One isoleucine, at the tip of a target helix, meets both helices of a 66-residue minibinder. It belongs to the ribosomal processing cysteine protease Prp from Clostridium. Every structure and outcome here is computed, and none comes from an assay.

Target sequence: MTNVLFKKKGGNIISFTANGHTGFGEEGQDILCSAVSAMSYTILNGIIEVLKIDLVQNIDFFIHDESGYLSINLESRSEEDIEKSQVLLRTLLVGFDSMKNYEDYIKVSIEEV

Starting binder: NEPKNEGGLTKSEIREIVEFAVKEAKGLIEDIRKKYYHRSPKAREDFLEAAKIIRRFIGNLRALLQ

Each design edits the current lead, the best binder so far.

## Y36→F and S40→D

Binder Y36 rests against target Q29 and I31, while loop residue S40 hydrogen-bonds to target E26. What do Y36→F and S40→D do together?

Prediction: The design underperforms the start in silico. F36 keeps both contacts, but D40 finds no steady partner. Replacing a hydrogen bond with a negative charge near E26 may be the cost, though neither edit is tested alone.

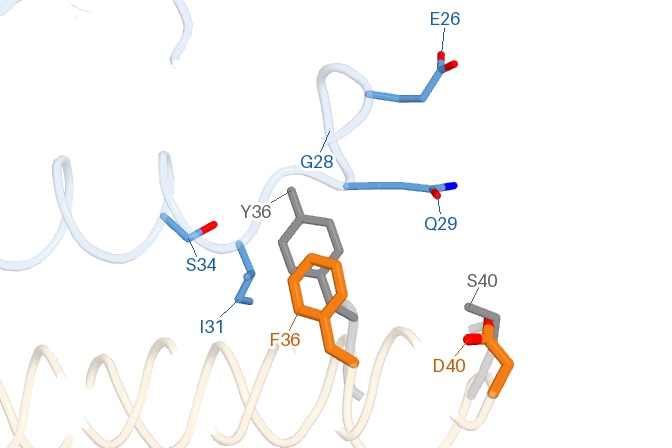
Y36→F and S40→D near target E26, Q29 and I31, with old side chains gray, new ones orange and target residues blue. Here and below, any dashes link polar atoms that lie close in one sampled model; only those that persist from model to model count as bonds in the text.

## L9→F and I17→M

Binder L9, in a loop, touches target L51, and I17, on helix 1, meets target V50, L51 and L88. How do L9→F and I17→M fare?

Prediction: Predicted binding is far weaker, so the start remains the current lead. The binder cannot be placed reliably, leaving no contacts to interpret. This hydrophobic patch may need particular shapes.

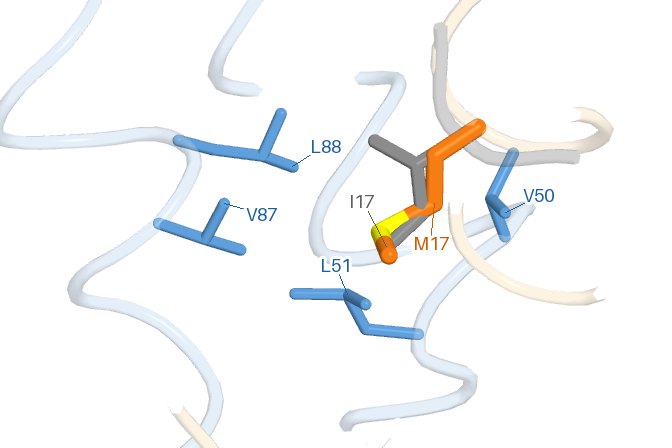
I17→M beside target V50, L51, V87 and L88.

## L28→E and A50→V

Binder L28, on helix 1, touches target A38, and A50, on helix 2, touches target I31. What follows from L28→E and A50→V?

Prediction: This design far outperforms the start in silico and becomes the current lead. E28 still meets A38, while V50 reaches target I31, L32 and A35. Valine's two extra methyl groups plausibly fill a hydrophobic gap, but the gain belongs to the pair.

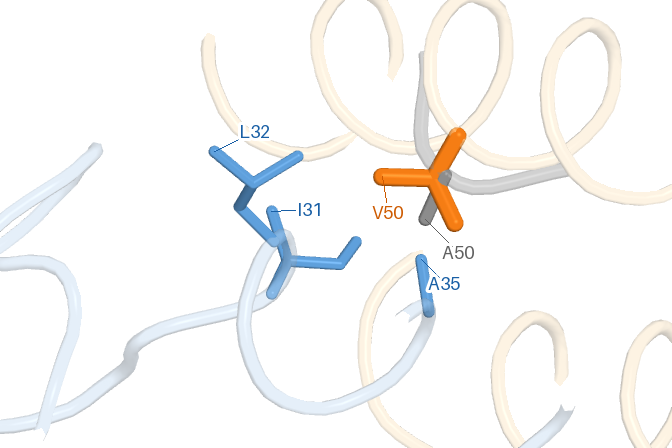
A50→V beside target I31, L32 and A35.

## A21→T and E28→H

On helix 1, binder A21 grazes target T42, and E28 lies against target A38. What about A21→T with E28→H?

Prediction: The pair is predicted to stabilize the complex, and both edits carry forward. T21 settles against T42, and H28 touches target Y41 as well as A38. Either added contact could explain the gain.

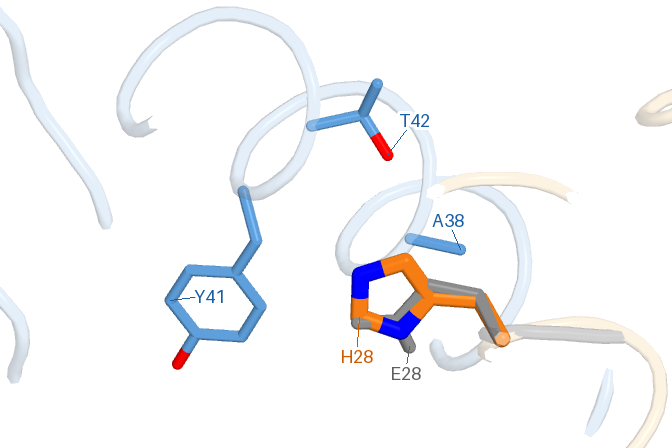
E28→H near target A38, Y41 and T42.

## V50→I

In the current lead, binder V50 contacts target I31 and A35. Does the extra carbon of V50→I matter?

Prediction: The design is level by the score, so valine stays. I50 adds target L32, but binder I53 loses target M39, and the two changes may cancel.

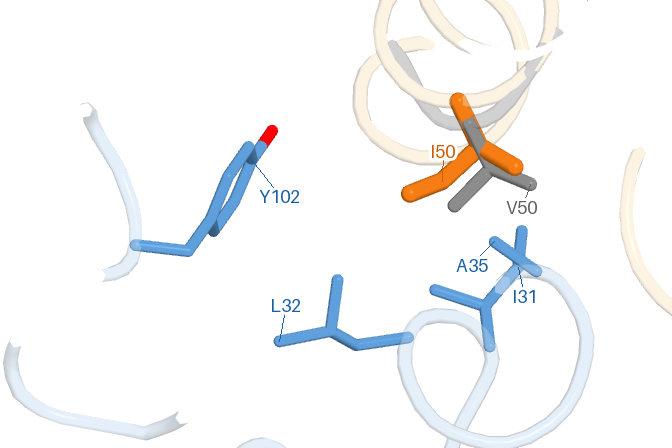
V50→I among target I31, L32, A35 and Y102.

## E49→S

Binder E49, on helix 2, now only brushes target Y102. What does E49→S change?

Prediction: Predicted binding is about the same, and the edit is set aside. Serine also skims Y102, suggesting that this position contributes little.

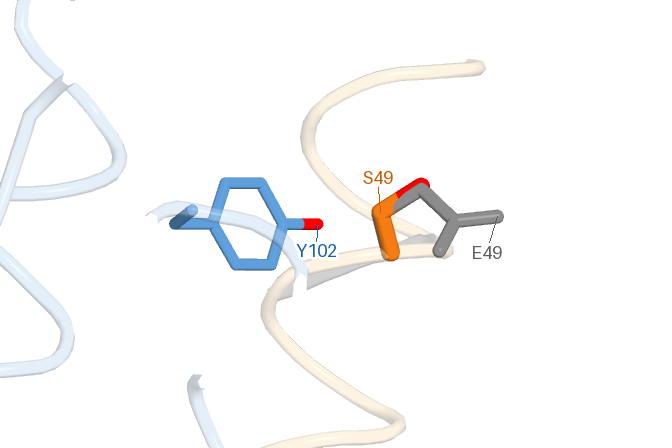
E49→S beside target Y102.

## E24→T and R56→Q

Binder E24, on helix 1, touches target T42 and hydrogen-bonds to N45. On helix 2, R56 hydrogen-bonds to the backbone of target S98. How do E24→T and R56→Q compare?

Prediction: The design ties in silico, leaving the current lead in place. T24 retains T42, Q56 hardly reaches S98, and both hydrogen bonds disappear. Competition from water may make such bonds worth little.

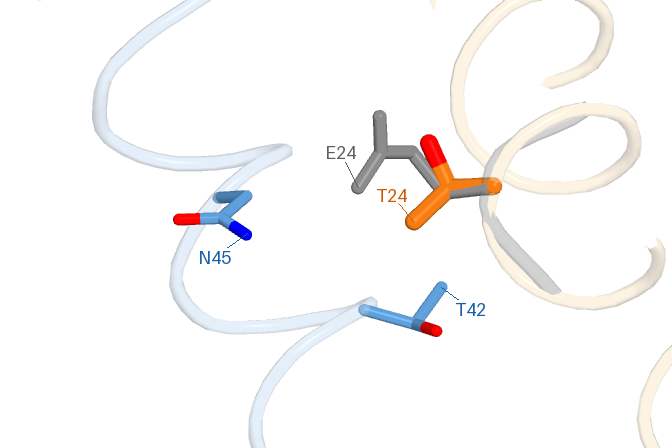
E24→T near target T42 and N45.

## F20→R

Binder F20, on helix 1, lies across target N45, G46, E49 and V50. What happens with F20→R?

Prediction: The edit is predicted to destabilize the complex and is dropped. Of those four partners arginine keeps only V50, and its positive charge sits near target K52. Lost ring packing and repulsion probably both contribute.

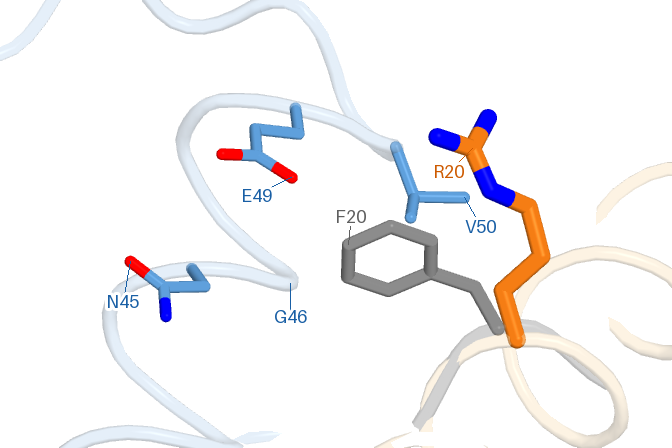
F20→R beside target N45, G46, E49 and V50.

## E16→F and I54→W

Binder E16, on helix 1, contacts target V50, while I54, on helix 2, lightly touches target A35 and A38. What comes of E16→F and I54→W?

Prediction: The design is far inferior by the score and is discarded. F16 scarcely meets its neighbor, and W54 presses against target A35, A38 and M39. Binder E24, H28 and V50 each lose a contact, suggesting that tryptophan wedges the interface apart, though F16 may share the blame.

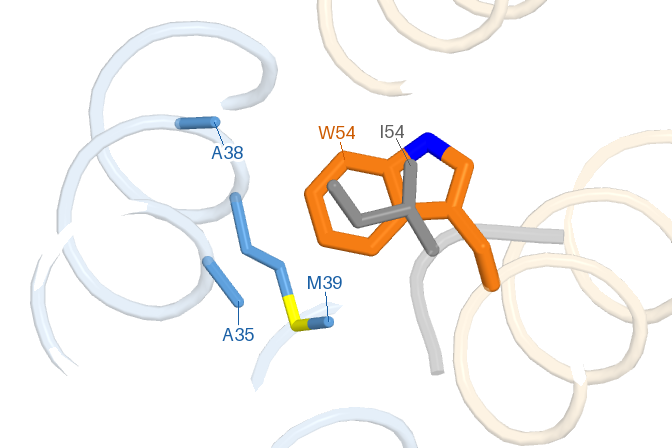
I54→W near target A35, A38 and M39.

## F20→Y

The ring of binder F20 covers target N45, G46, E49 and V50. What does a hydroxyl do in F20→Y?

Prediction: Predicted binding holds steady, and phenylalanine stays. Tyrosine keeps all four contacts. Set beside arginine, it suggests that an aromatic face suits the flat spot around the target's glycine.

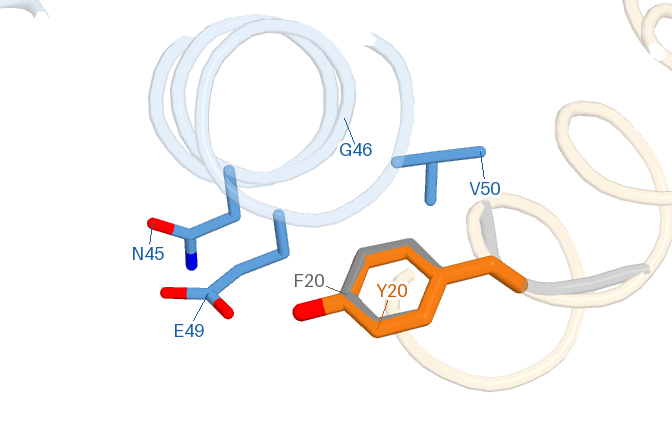
F20→Y beside target N45, G46, E49 and V50.

## I32→H

Binder I32, on helix 1, sits against target I31 and S34. How does I32→H fare?

Prediction: It underperforms the current lead in silico. Histidine keeps both partners, but binder H28 loses target Y41. A polar ring may suit this spot less well or disturb its neighbor one turn away.

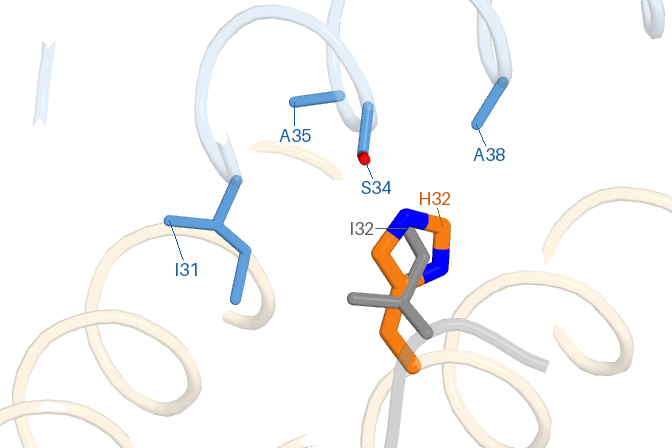
I32→H near target I31, S34, A35 and A38.

## F57→T

Binder F57, on helix 2, nestles among target M39, T42, I43 and T91. What is the effect of F57→T?

Prediction: Predicted binding is weaker, so F57 remains. Threonine touches target M39, T91 and G95 but loses T42 and I43. It is probably too short to fill the space between the target's helices.

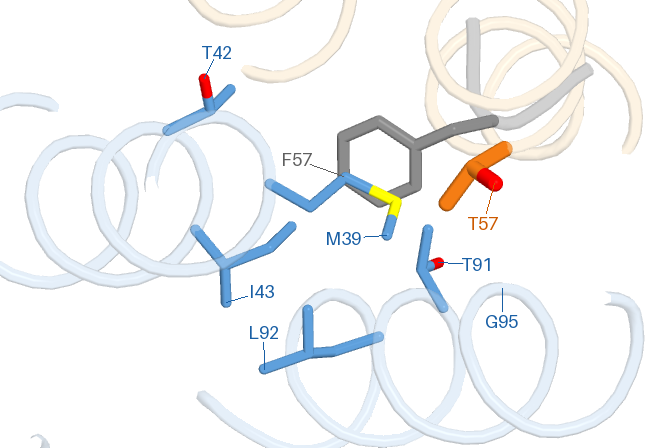
F57→T among target M39, T42, I43, T91 and G95.

## I32→V

Binder I32 meets target I31 and S34. What if I32→V trims one carbon?

Prediction: The two designs are comparable by the score, and isoleucine is retained. Valine preserves both contacts. Given the histidine result, branched hydrophobic character seems to matter more than exact length.

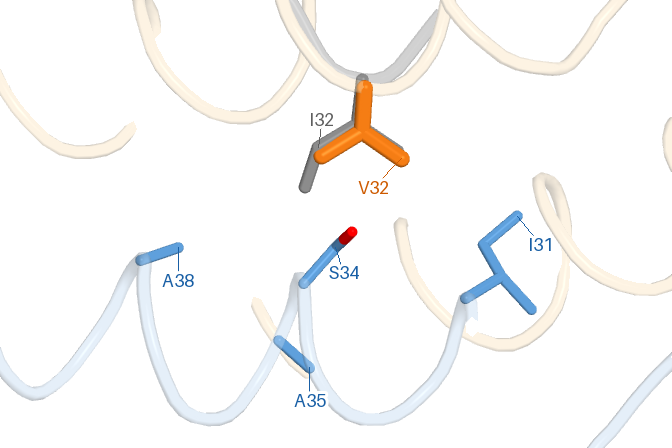
I32→V near target I31, S34, A35 and A38.

## E6→A

Binder E6, in the opening loop, forms a salt bridge with target R90. Does E6→A shift the outcome?

Prediction: Modelled stability is essentially unchanged, and the edit is not kept. Alanine only grazes target V87 and R90, so the salt bridge appears dispensable.

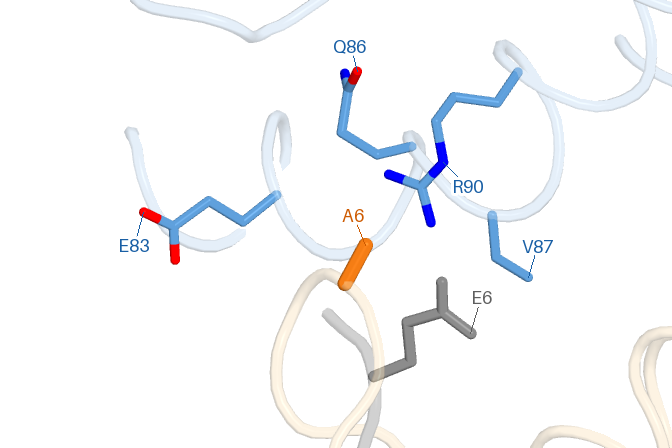
E6→A near target V87 and R90.

## E16→K

Binder E16 leans on target V50. What does reversing its charge with E16→K do?

Prediction: The design matches the current lead in silico without replacing it. Lysine makes only glancing contact with target V50, implying that little depends on this packing or charge.

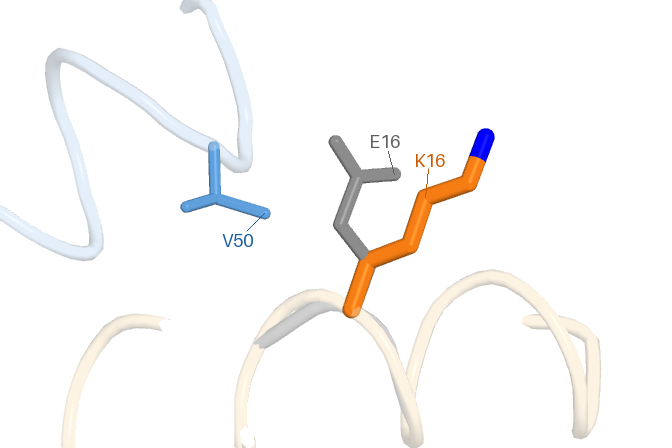
E16→K beside target V50.

## E24→K

Binder E24 touches target T42 and hydrogen-bonds to N45. How does E24→K compare?

Prediction: Predicted binding hardly moves, and glutamate stays. Lysine loses the bond and merely brushes T42. As with threonine here, the bond to N45 looks optional.

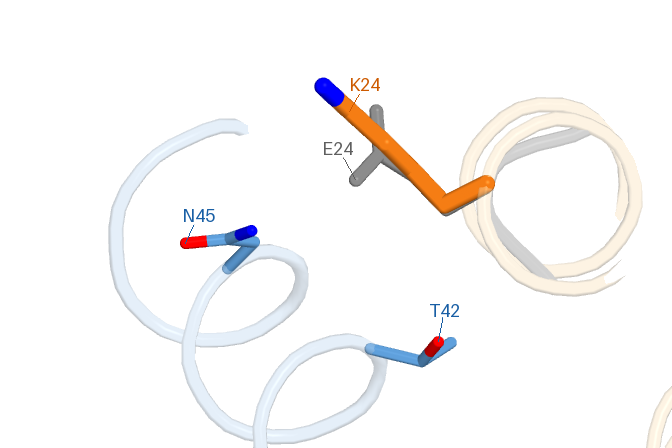
E24→K near target T42 and N45.

## G7→N

Binder G7, in the opening loop, makes faint contact with target E83 and K84. What happens with G7→N?

Prediction: The design is superior by the score and becomes the current lead. N7 hydrogen-bonds to the backbone of E83, and its own backbone bonds to that of K84. Binder L9 gains target V87, while the E6 salt bridge is lost. The new bonds probably anchor the loop.

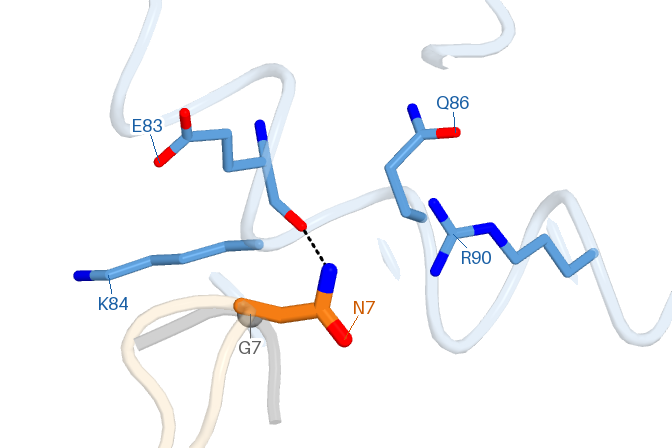
G7→N near target E83, K84 and R90.

## D46→G

Binder D46, on helix 2, rests against target F24 and I31. What does removing its side chain with D46→G do?

Prediction: The result is even in silico, so aspartate stays. Glycine loses F24 and scarcely reaches I31, while binder E49 gains a hydrogen bond to target Y102. The contacts do not clearly explain this tolerance.

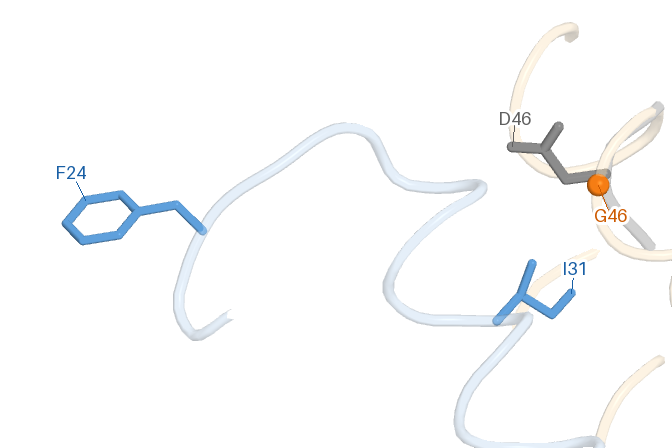
D46→G beside target F24 and I31.

## The overall picture

The best design carries G7→N, A21→T, L28→H (by way of glutamate) and A50→V. It far outperforms the start in silico, and its interface is modelled with confidence.

Final binder: NEPKNENGLTKSEIREIVEFTVKEAKGHIEDIRKKYYHRSPKAREDFLEVAKIIRRFIGNLRALLQ

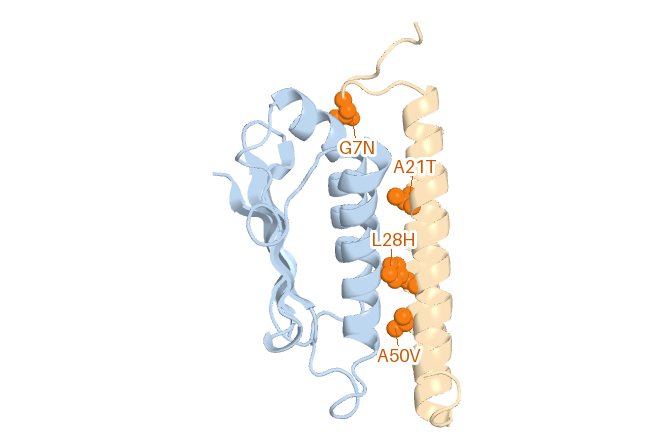
The final complex, with the target pale blue, the binder pale orange and side chains that differ from the start as orange spheres.

Against Prp, the predictions favor closely fitted packing. Binder position 20 suits an aromatic ring over target G46, and position 57 a large hydrophobic group reaching target I43 and T91. Around target I31, valine or isoleucine suits binder positions 32 and 50, while asparagine at 7 links the loop to the target's backbone. Threonine at 21, histidine at 28, the step up from alanine at 50, and keeping L9 and I17 are also favored, though only on the evidence of paired edits.

Binder positions 6, 16, 24, 46, 49 and 56 each tolerate at least one substitution. The predictions discourage arginine at 20, histidine at 32 and threonine at 57 and, less certainly, tryptophan at 54 or an acid near target E26.